Edits to a minibinder against 5-formyltetrahydrofolate cyclo-ligase

The target was 5-formyltetrahydrofolate cyclo-ligase from Sutterellaceae.

Target sequence: MDKKLLRKELLAVRQEIAATRPEAAKELARNIVGWLEANPQFSSVGLYYPIQSEPDLMEALGAWQSEKPGRMLALPVVMKGKMGYYQWTPGVEMVESGFHIMVPKEKIPVVPQVLLAPCIGFSDIGCRLGYGAGWFDRTLPTIKPAPVTVAVSYEACNATGRLEAEPHDILLQWIATERDVRPAAKL

Starting binder sequence: NLAEEIEQVKQQLEELEEQMQELRAQLAEVEAQGGGAAAGERKIELRAELVEVELQMIELIEQLIELQMKQDAEEEEEEEEEEEEQQ

Predicted complex (target, then binder):
Amino acid sequence: MDKKLLRKELLAVRQEIAATRPEAAKELARNIVGWLEANPQFSSVGLYYPIQSEPDLMEALGAWQSEKPGRMLALPVVMKGKMGYYQWTPGVEMVESGFHIMVPKEKIPVVPQVLLAPCIGFSDIGCRLGYGAGWFDRTLPTIKPAPVTVAVSYEACNATGRLEAEPHDILLQWIATERDVRPAAKL
Amino acid sequence: NLAEEIEQVKQQLEELEEQMQELRAQLAEVEAQGGGAAAGERKIELRAELVEVELQMIELIEQLIELQMKQDAEEEEEEEEEEEEQQ
């Protein structure tokens, strides 16, 4: 399958869900918070500032962060030619980075234990269809110890059988959708 | 010239954002007017255009990040060269 055509098809699905089922992003966020509550060893989470039709997780994860001391959230930020994760807390002063992407003004580094990766599409084995620039793939190897990786998408964007992993792709360990949060299938 | 490329990409993103807003407004108007074959065909066309514009915006956002990373790297090299010249 041509990845450009698959990207268009699945983006159309995501746009329609965002427009007609606004509760789906909230269901997805609740499932992720439920998963974090069931895994209390995770106290630092890298999320993303949502762009375009990406599901917005910030309110729900902000509430999760605020409920217990020691919980940390972080957003990816490009600084000095590198992407890293920097602390975000609901209500902190934000500044624009790039085009309408907001990041914390104060840059406090965080080592995330969990990374939430927005996906246009995914497969059951954890293959991710993203936007093409490879931000996640370039940042992930720099984080020590290695974080748990979670694909974030809507279930209708499951492209199993149509999306194949390339030899150097990093497969994500978990899949989070509005249906559930589940481990990726093994090859 | 990286600064000029960055500004050009930002300008293109502003134009695409305006186009996306216009397409959403047209889609809302067609949906409010109700059915018929012509309205159905128009909705399909508008939704397809919205997908194309979002893809173009995403591609440009990623290009902007790459340009900014490249600009940061060149500034770091210039700072190192200036420090070495001052020693």

All structures and binding outcomes described here were predicted by computation, and none was measured.

The first mutant carried Met20Thr, Glu62Val and Met69Asn in the binder, and it ranked worse than the starting design, which remained the running best. Val62 kept contact with target Ala133 but lacked the glutamate's hydrogen bond to that backbone and its packing on target Tyr131. Asn69 gave up target Val78 and touched Trp135 instead, while position 20 had little contact in either form. Losses at 62 or 69 could explain the result, but neither edit was isolated.

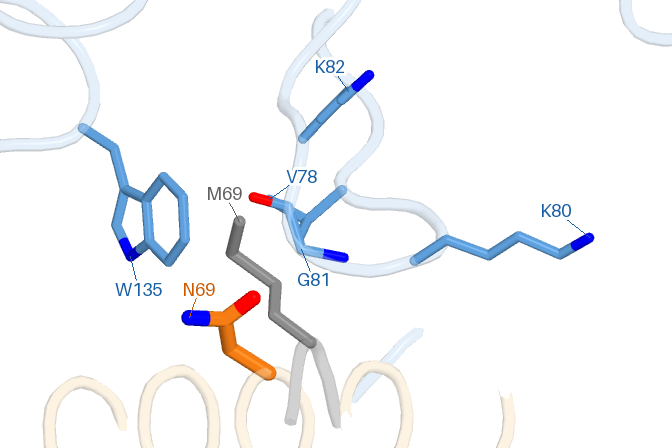
Met69Asn near target Val78, Gly81 and Trp135, with the old side chain in gray, the new one in orange and target residues in blue. In every panel, a dashed line is a polar contact in that particular model; the discussion ignores those that don't recur across predictions.

Glu14Arg, Leu64Gln and Glu66Arg together also ranked worse. Binder residues 14 and 64 had rested against Phe99 and Gly98 in a target loop, and their replacements only grazed it. Arg66 lost the salt bridge to target Arg138. Looser packing on the loop was a plausible cause, although this mutant could not separate the effects.

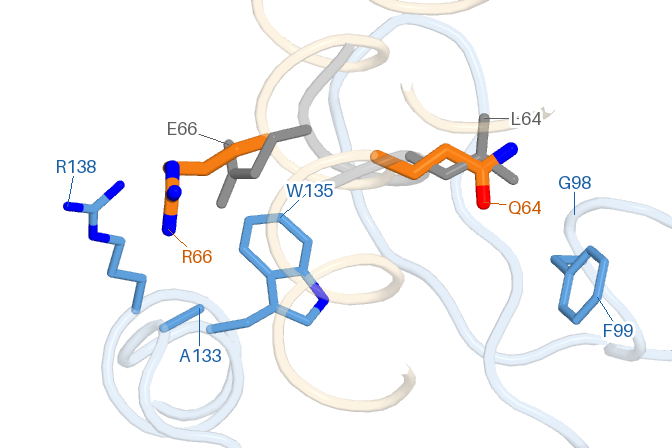
Leu64Gln and Glu66Arg with target Gly98, Phe99 and Arg138.

A mutant combining Val51Gln and Glu66Gln ranked far worse. No reliable binding arrangement was predicted, so its contacts could not be read. Binder Val51 had sat against Lys8, Leu11 and Ala12 on a target helix, a mostly nonpolar spot that may not accommodate a longer, polar glutamine. Gln66 also removed the charge that had paired with target Arg138.

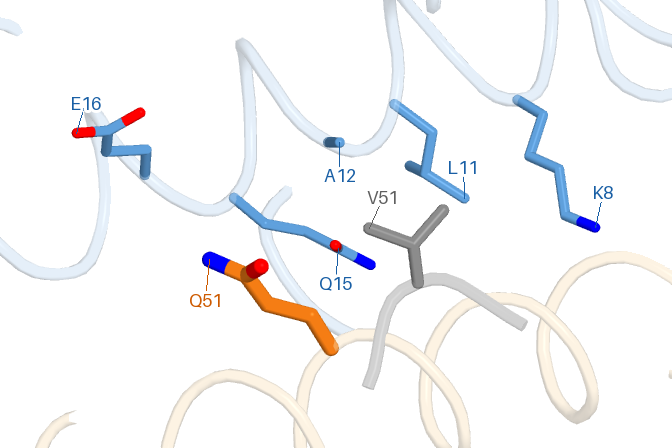
Val51Gln beside target Lys8, Leu11 and Ala12.

With Glu66Arg alone, the ranking was essentially unchanged. The arginine exchanged the salt bridge to target Arg138 for packing on target Trp135. The bridge therefore appeared dispensable, at least when another contact replaced it, which pointed to the edits at 14 and 64 as likelier causes of the second mutant's decline.

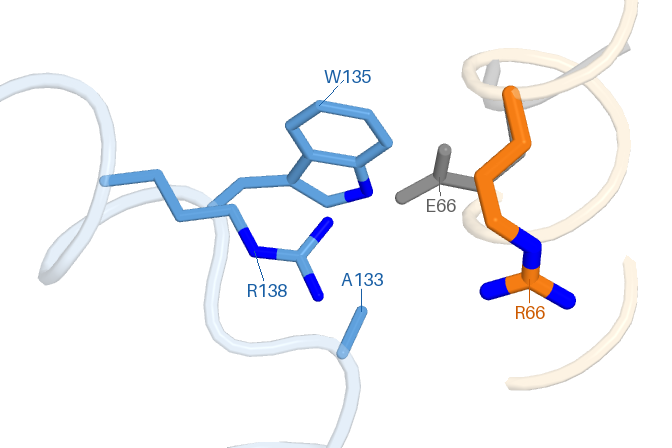
Glu66Arg with target Trp135 and Arg138.

The single edit Glu17Arg ranked worse. Like the glutamate, binder Arg17 packed on target Phe99 and hydrogen-bonded to His100, and it added packing on that histidine. Elsewhere, binder Glu14 lost contact with target Phe99, and binder Val51 with target Leu11. The longer, positive side chain may have shifted the binder, since its own contacts did not explain the decline.

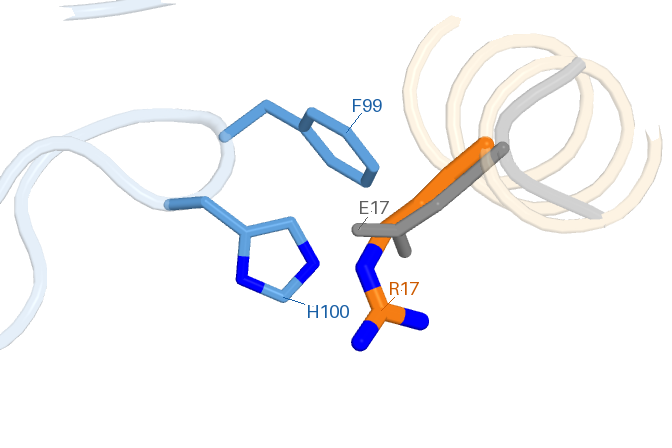
Glu17Arg with target Phe99 and His100.

Leu50Glu, Glu62Lys and Leu64Met left the ranking about level. Binder Met64 covered target Phe99 as well as Gly98, and binder Arg24 and Lys43 gained polar contacts with target Gln52 and Glu16, respectively. Against this, position 50 traded its backbone hydrogen bond to target Gln15 for packing, Lys62 retained only packing on target Ala133, and binder Glu54 lost its hydrogen bonds to target Ser53. Gains and losses may have cancelled.

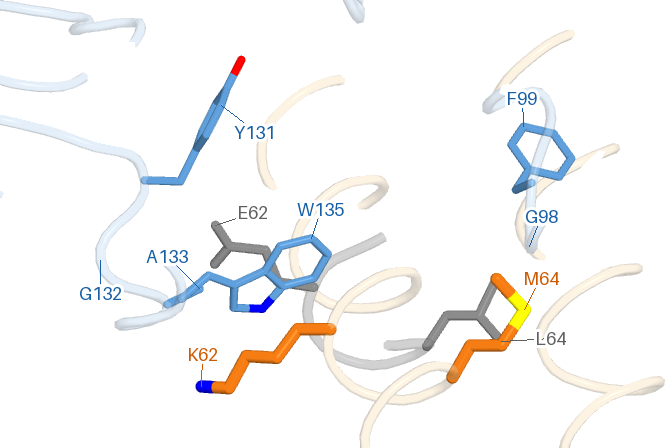
Glu62Lys and Leu64Met with target Gly98, Phe99, Tyr131 and Ala133.

The mutant with Lys10Leu, Leu13Met and Glu66Gln ranked worse. Binder Met13 packed on target Phe99 as the leucine had, and position 10 contributed little before or after. Gln66 lost the salt bridge to target Arg138 and, unlike arginine there, found no firm substitute. Binder Val51 also slipped from target Lys8 and Leu11, so the cause remained uncertain.

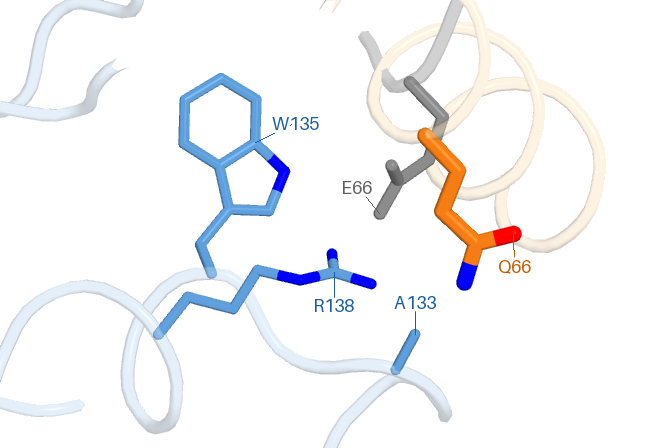
Glu66Gln near target Ala133, Trp135 and Arg138.

Introducing Glu54Arg, Ile58Lys and Glu76Tyr gave a far worse ranking, with no dependable model of the complex. Binder Glu54 had formed a salt bridge with target Arg14, hydrogen-bonded to Gln15 and Ser53, and packed among Leu11, Gln15 and Gln52. An arginine there would face a like charge, and Lys58 put another charge where isoleucine had met target Tyr131. Either seemed more disruptive than the edit at 76, which had only brushed target Lys80.

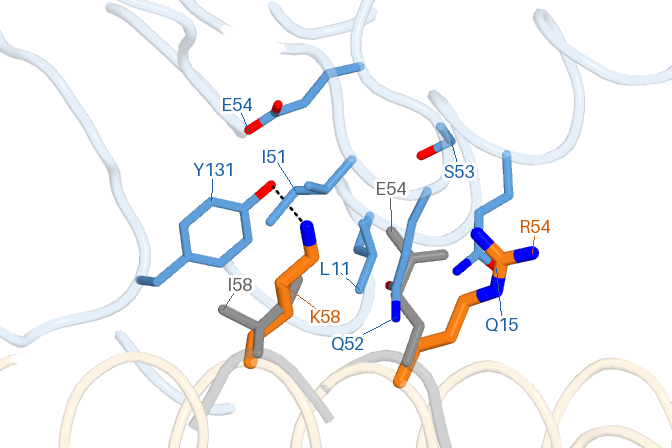
Glu54Arg and Ile58Lys with target Leu11, Gln15, Ser53 and Tyr131.

Glu17Arg, Glu54Gln and Ile65Trp likewise ranked far worse, and the binder could not be placed with confidence. Gln54 could still form hydrogen bonds but had no charge to pair with target Arg14, while Trp65 added considerable bulk near target Val78. Because Glu17Arg was already unfavorable alone, the size of the drop could not be assigned to one edit.

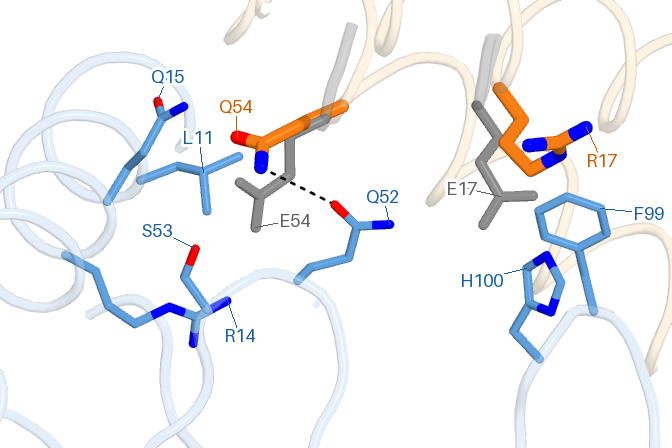
Glu54Gln and Glu17Arg with target Arg14, Gln15, Ser53, Phe99 and His100.

The combination of Glu54Leu, Ile61Met and Ile65Met ranked worse. Binder Leu54 preserved the packing on target Leu11, Gln15 and Gln52 but lost the salt bridge and hydrogen bonds. The methionines at 61 and 65 gained packing on target Ile51 and Trp135, respectively, which apparently did not compensate. Every mutant lacking Glu54 thus fell behind, suggesting that its carboxylate mattered, though each carried other edits.

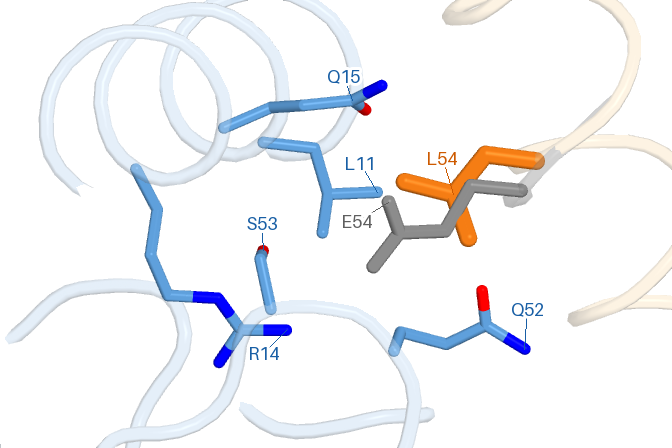
Glu54Leu with target Leu11, Arg14, Gln15, Gln52 and Ser53.

Pairing Glu17Leu with Glu62Asn made no appreciable difference to the ranking. Binder Leu17 stayed on target Phe99, and binder Glu14 took over the hydrogen bond to target His100. Asn62 kept its packing on target Ala133 and bonded to the backbone of Tyr131 instead. Neither original glutamate seemed essential when similar contacts were supplied in other ways.

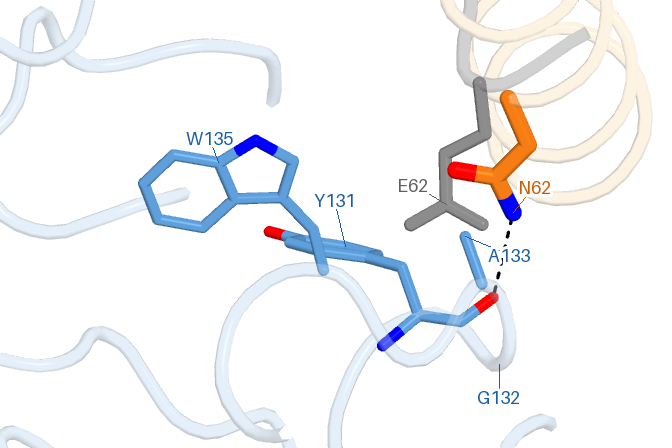
Glu62Asn with target Tyr131, Gly132 and Ala133.

The Gln68Met and Met69Val mutant ranked better and became the running best. Binder Gln68 had scarcely reached target Gly98, whereas methionine packed on both Gly98 and Val78. Val69 added target Trp135 and, unlike the earlier asparagine, kept Val78 along with Gly81. Binder Glu76 also settled against target Lys80. Fuller nonpolar coverage around target Val78 probably helped, with the credit belonging to the pair.

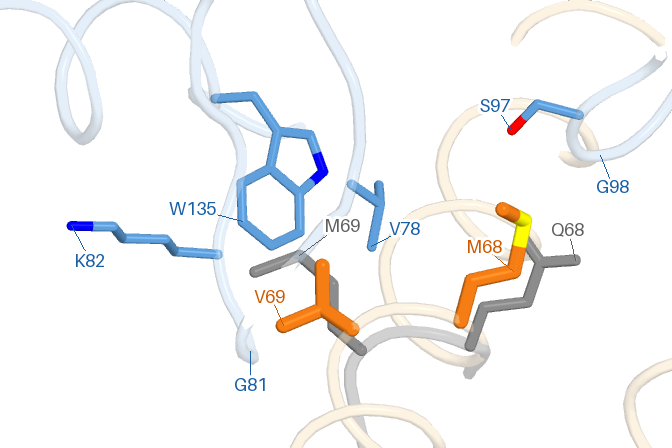
Gln68Met and Met69Val with target Val78, Gly81, Gly98 and Trp135.

Added to that design, Ile58Leu ranked better still and was carried forward. The isoleucine had packed only on target Tyr131, but leucine also reached target Leu11, Ile51 and Gln52. These side chains are isomers, so the gain was most likely one of shape, with branching farther from the backbone fitting this largely hydrophobic pocket more closely.

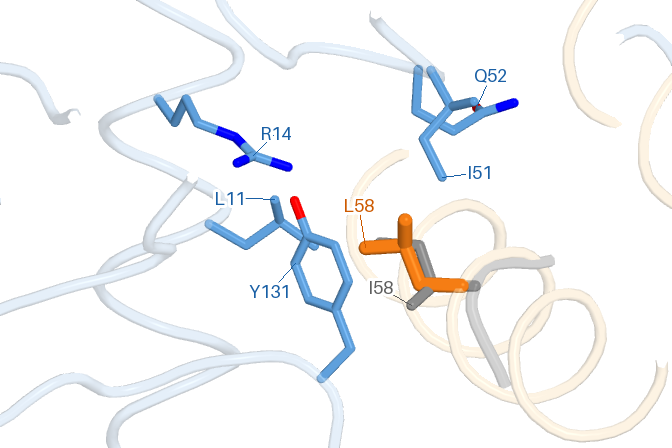
Ile58Leu among target Leu11, Ile51, Gln52 and Tyr131.

Glu76Phe ranked on a par with the running best and was not kept. The ring lay against target Lys80 as the glutamate had. New packing of binder Asp72 on target Val78 and binder Ala73 on target Gly81 brought no evident benefit, suggesting that this end of the interface gained little from an aromatic residue at 76.

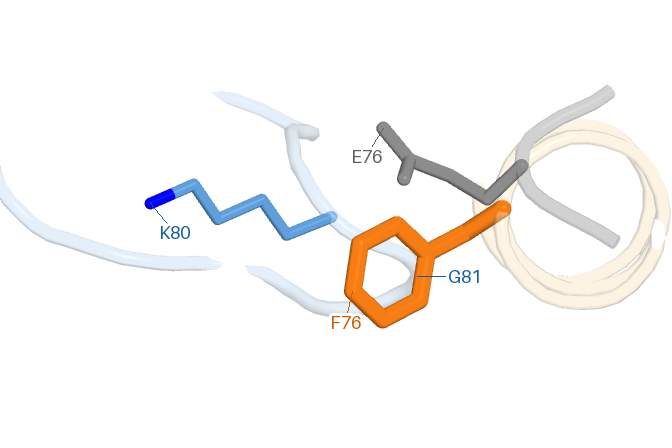
Glu76Phe beside target Lys80 and Gly81.

A mutant with Glu59Gln, Ile65Leu and Asp72Gln ranked better and replaced the running best. Binder Glu59 had made no lasting contact, whereas glutamine packed on target Tyr131 and hydrogen-bonded to its backbone. Leu65 stayed on target Trp135 and exchanged Met83 for Val78. Gln72 kept the hydrogen bonds to the backbone of target Lys80 and Gly81, added one to that of Met79, and reached Val78. Neutral amides can donate hydrogen bonds as well as accept them, which may suit these stretches of exposed backbone, but no edit was tested separately.

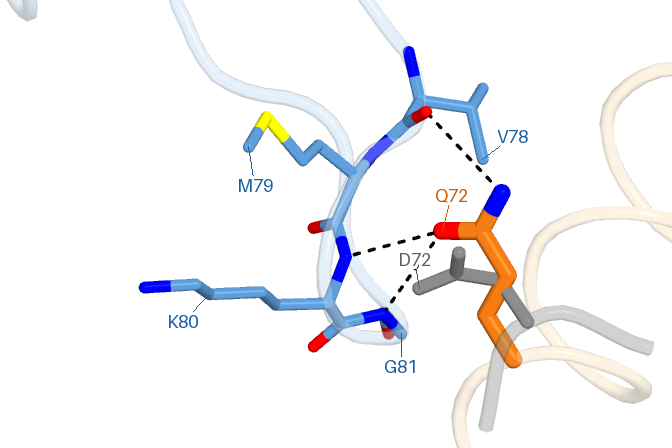
Asp72Gln with target Val78, Met79, Lys80 and Gly81.

This mutant was the best overall and ranked far better than the start, with a confidently predicted interface. It carried Ile58Leu, Glu59Gln, Ile65Leu, Gln68Met, Met69Val and Asp72Gln, all in the binder's second helix.

Final binder sequence: NLAEEIEQVKQQLEELEEQMQELRAQLAEVEAQGGGAAAGERKIELRAELVEVELQMLQLIEQLLELMVKQQAEEEEEEEEEEEEQQ

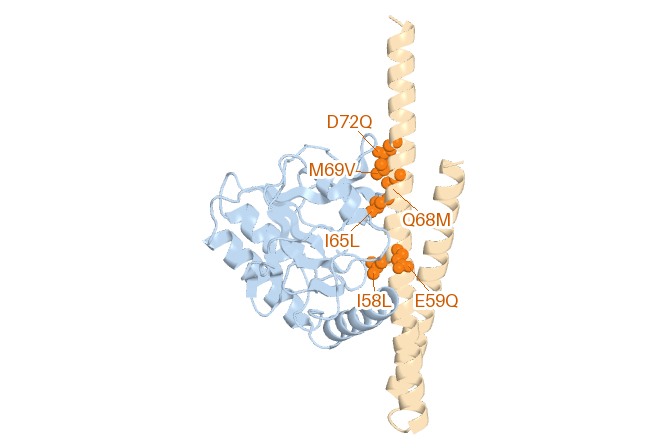
The final complex, with the target in pale blue, the binder in pale orange and side chains that differ from the start as orange spheres.

Overall, the predictions favored a binder whose second helix carried most of the interface. They favored a small nonpolar residue at 51 against target Leu11 and Ala12, glutamate at 54 facing target Arg14, Gln15 and Ser53, and leucine at 58 between target Leu11, Ile51 and Tyr131. Leu58 was the only improvement traced to a single edit. In combination, they also favored aliphatic or methionine side chains at 65, 68 and 69 around target Val78 and Trp135, and glutamines at 59 and 72 to bond with the target's backbone. Binder residues 13, 14, 17 and 64 covered target Phe99, with leucine or methionine appearing suitable at 64, while positions 62, 66 and 76 tolerated some substitution. The predictions disfavored arginine at 17 and, on the weaker evidence of combined edits, any tested replacement of Glu54 and polar or charged residues at 51, 58, 64 and 69.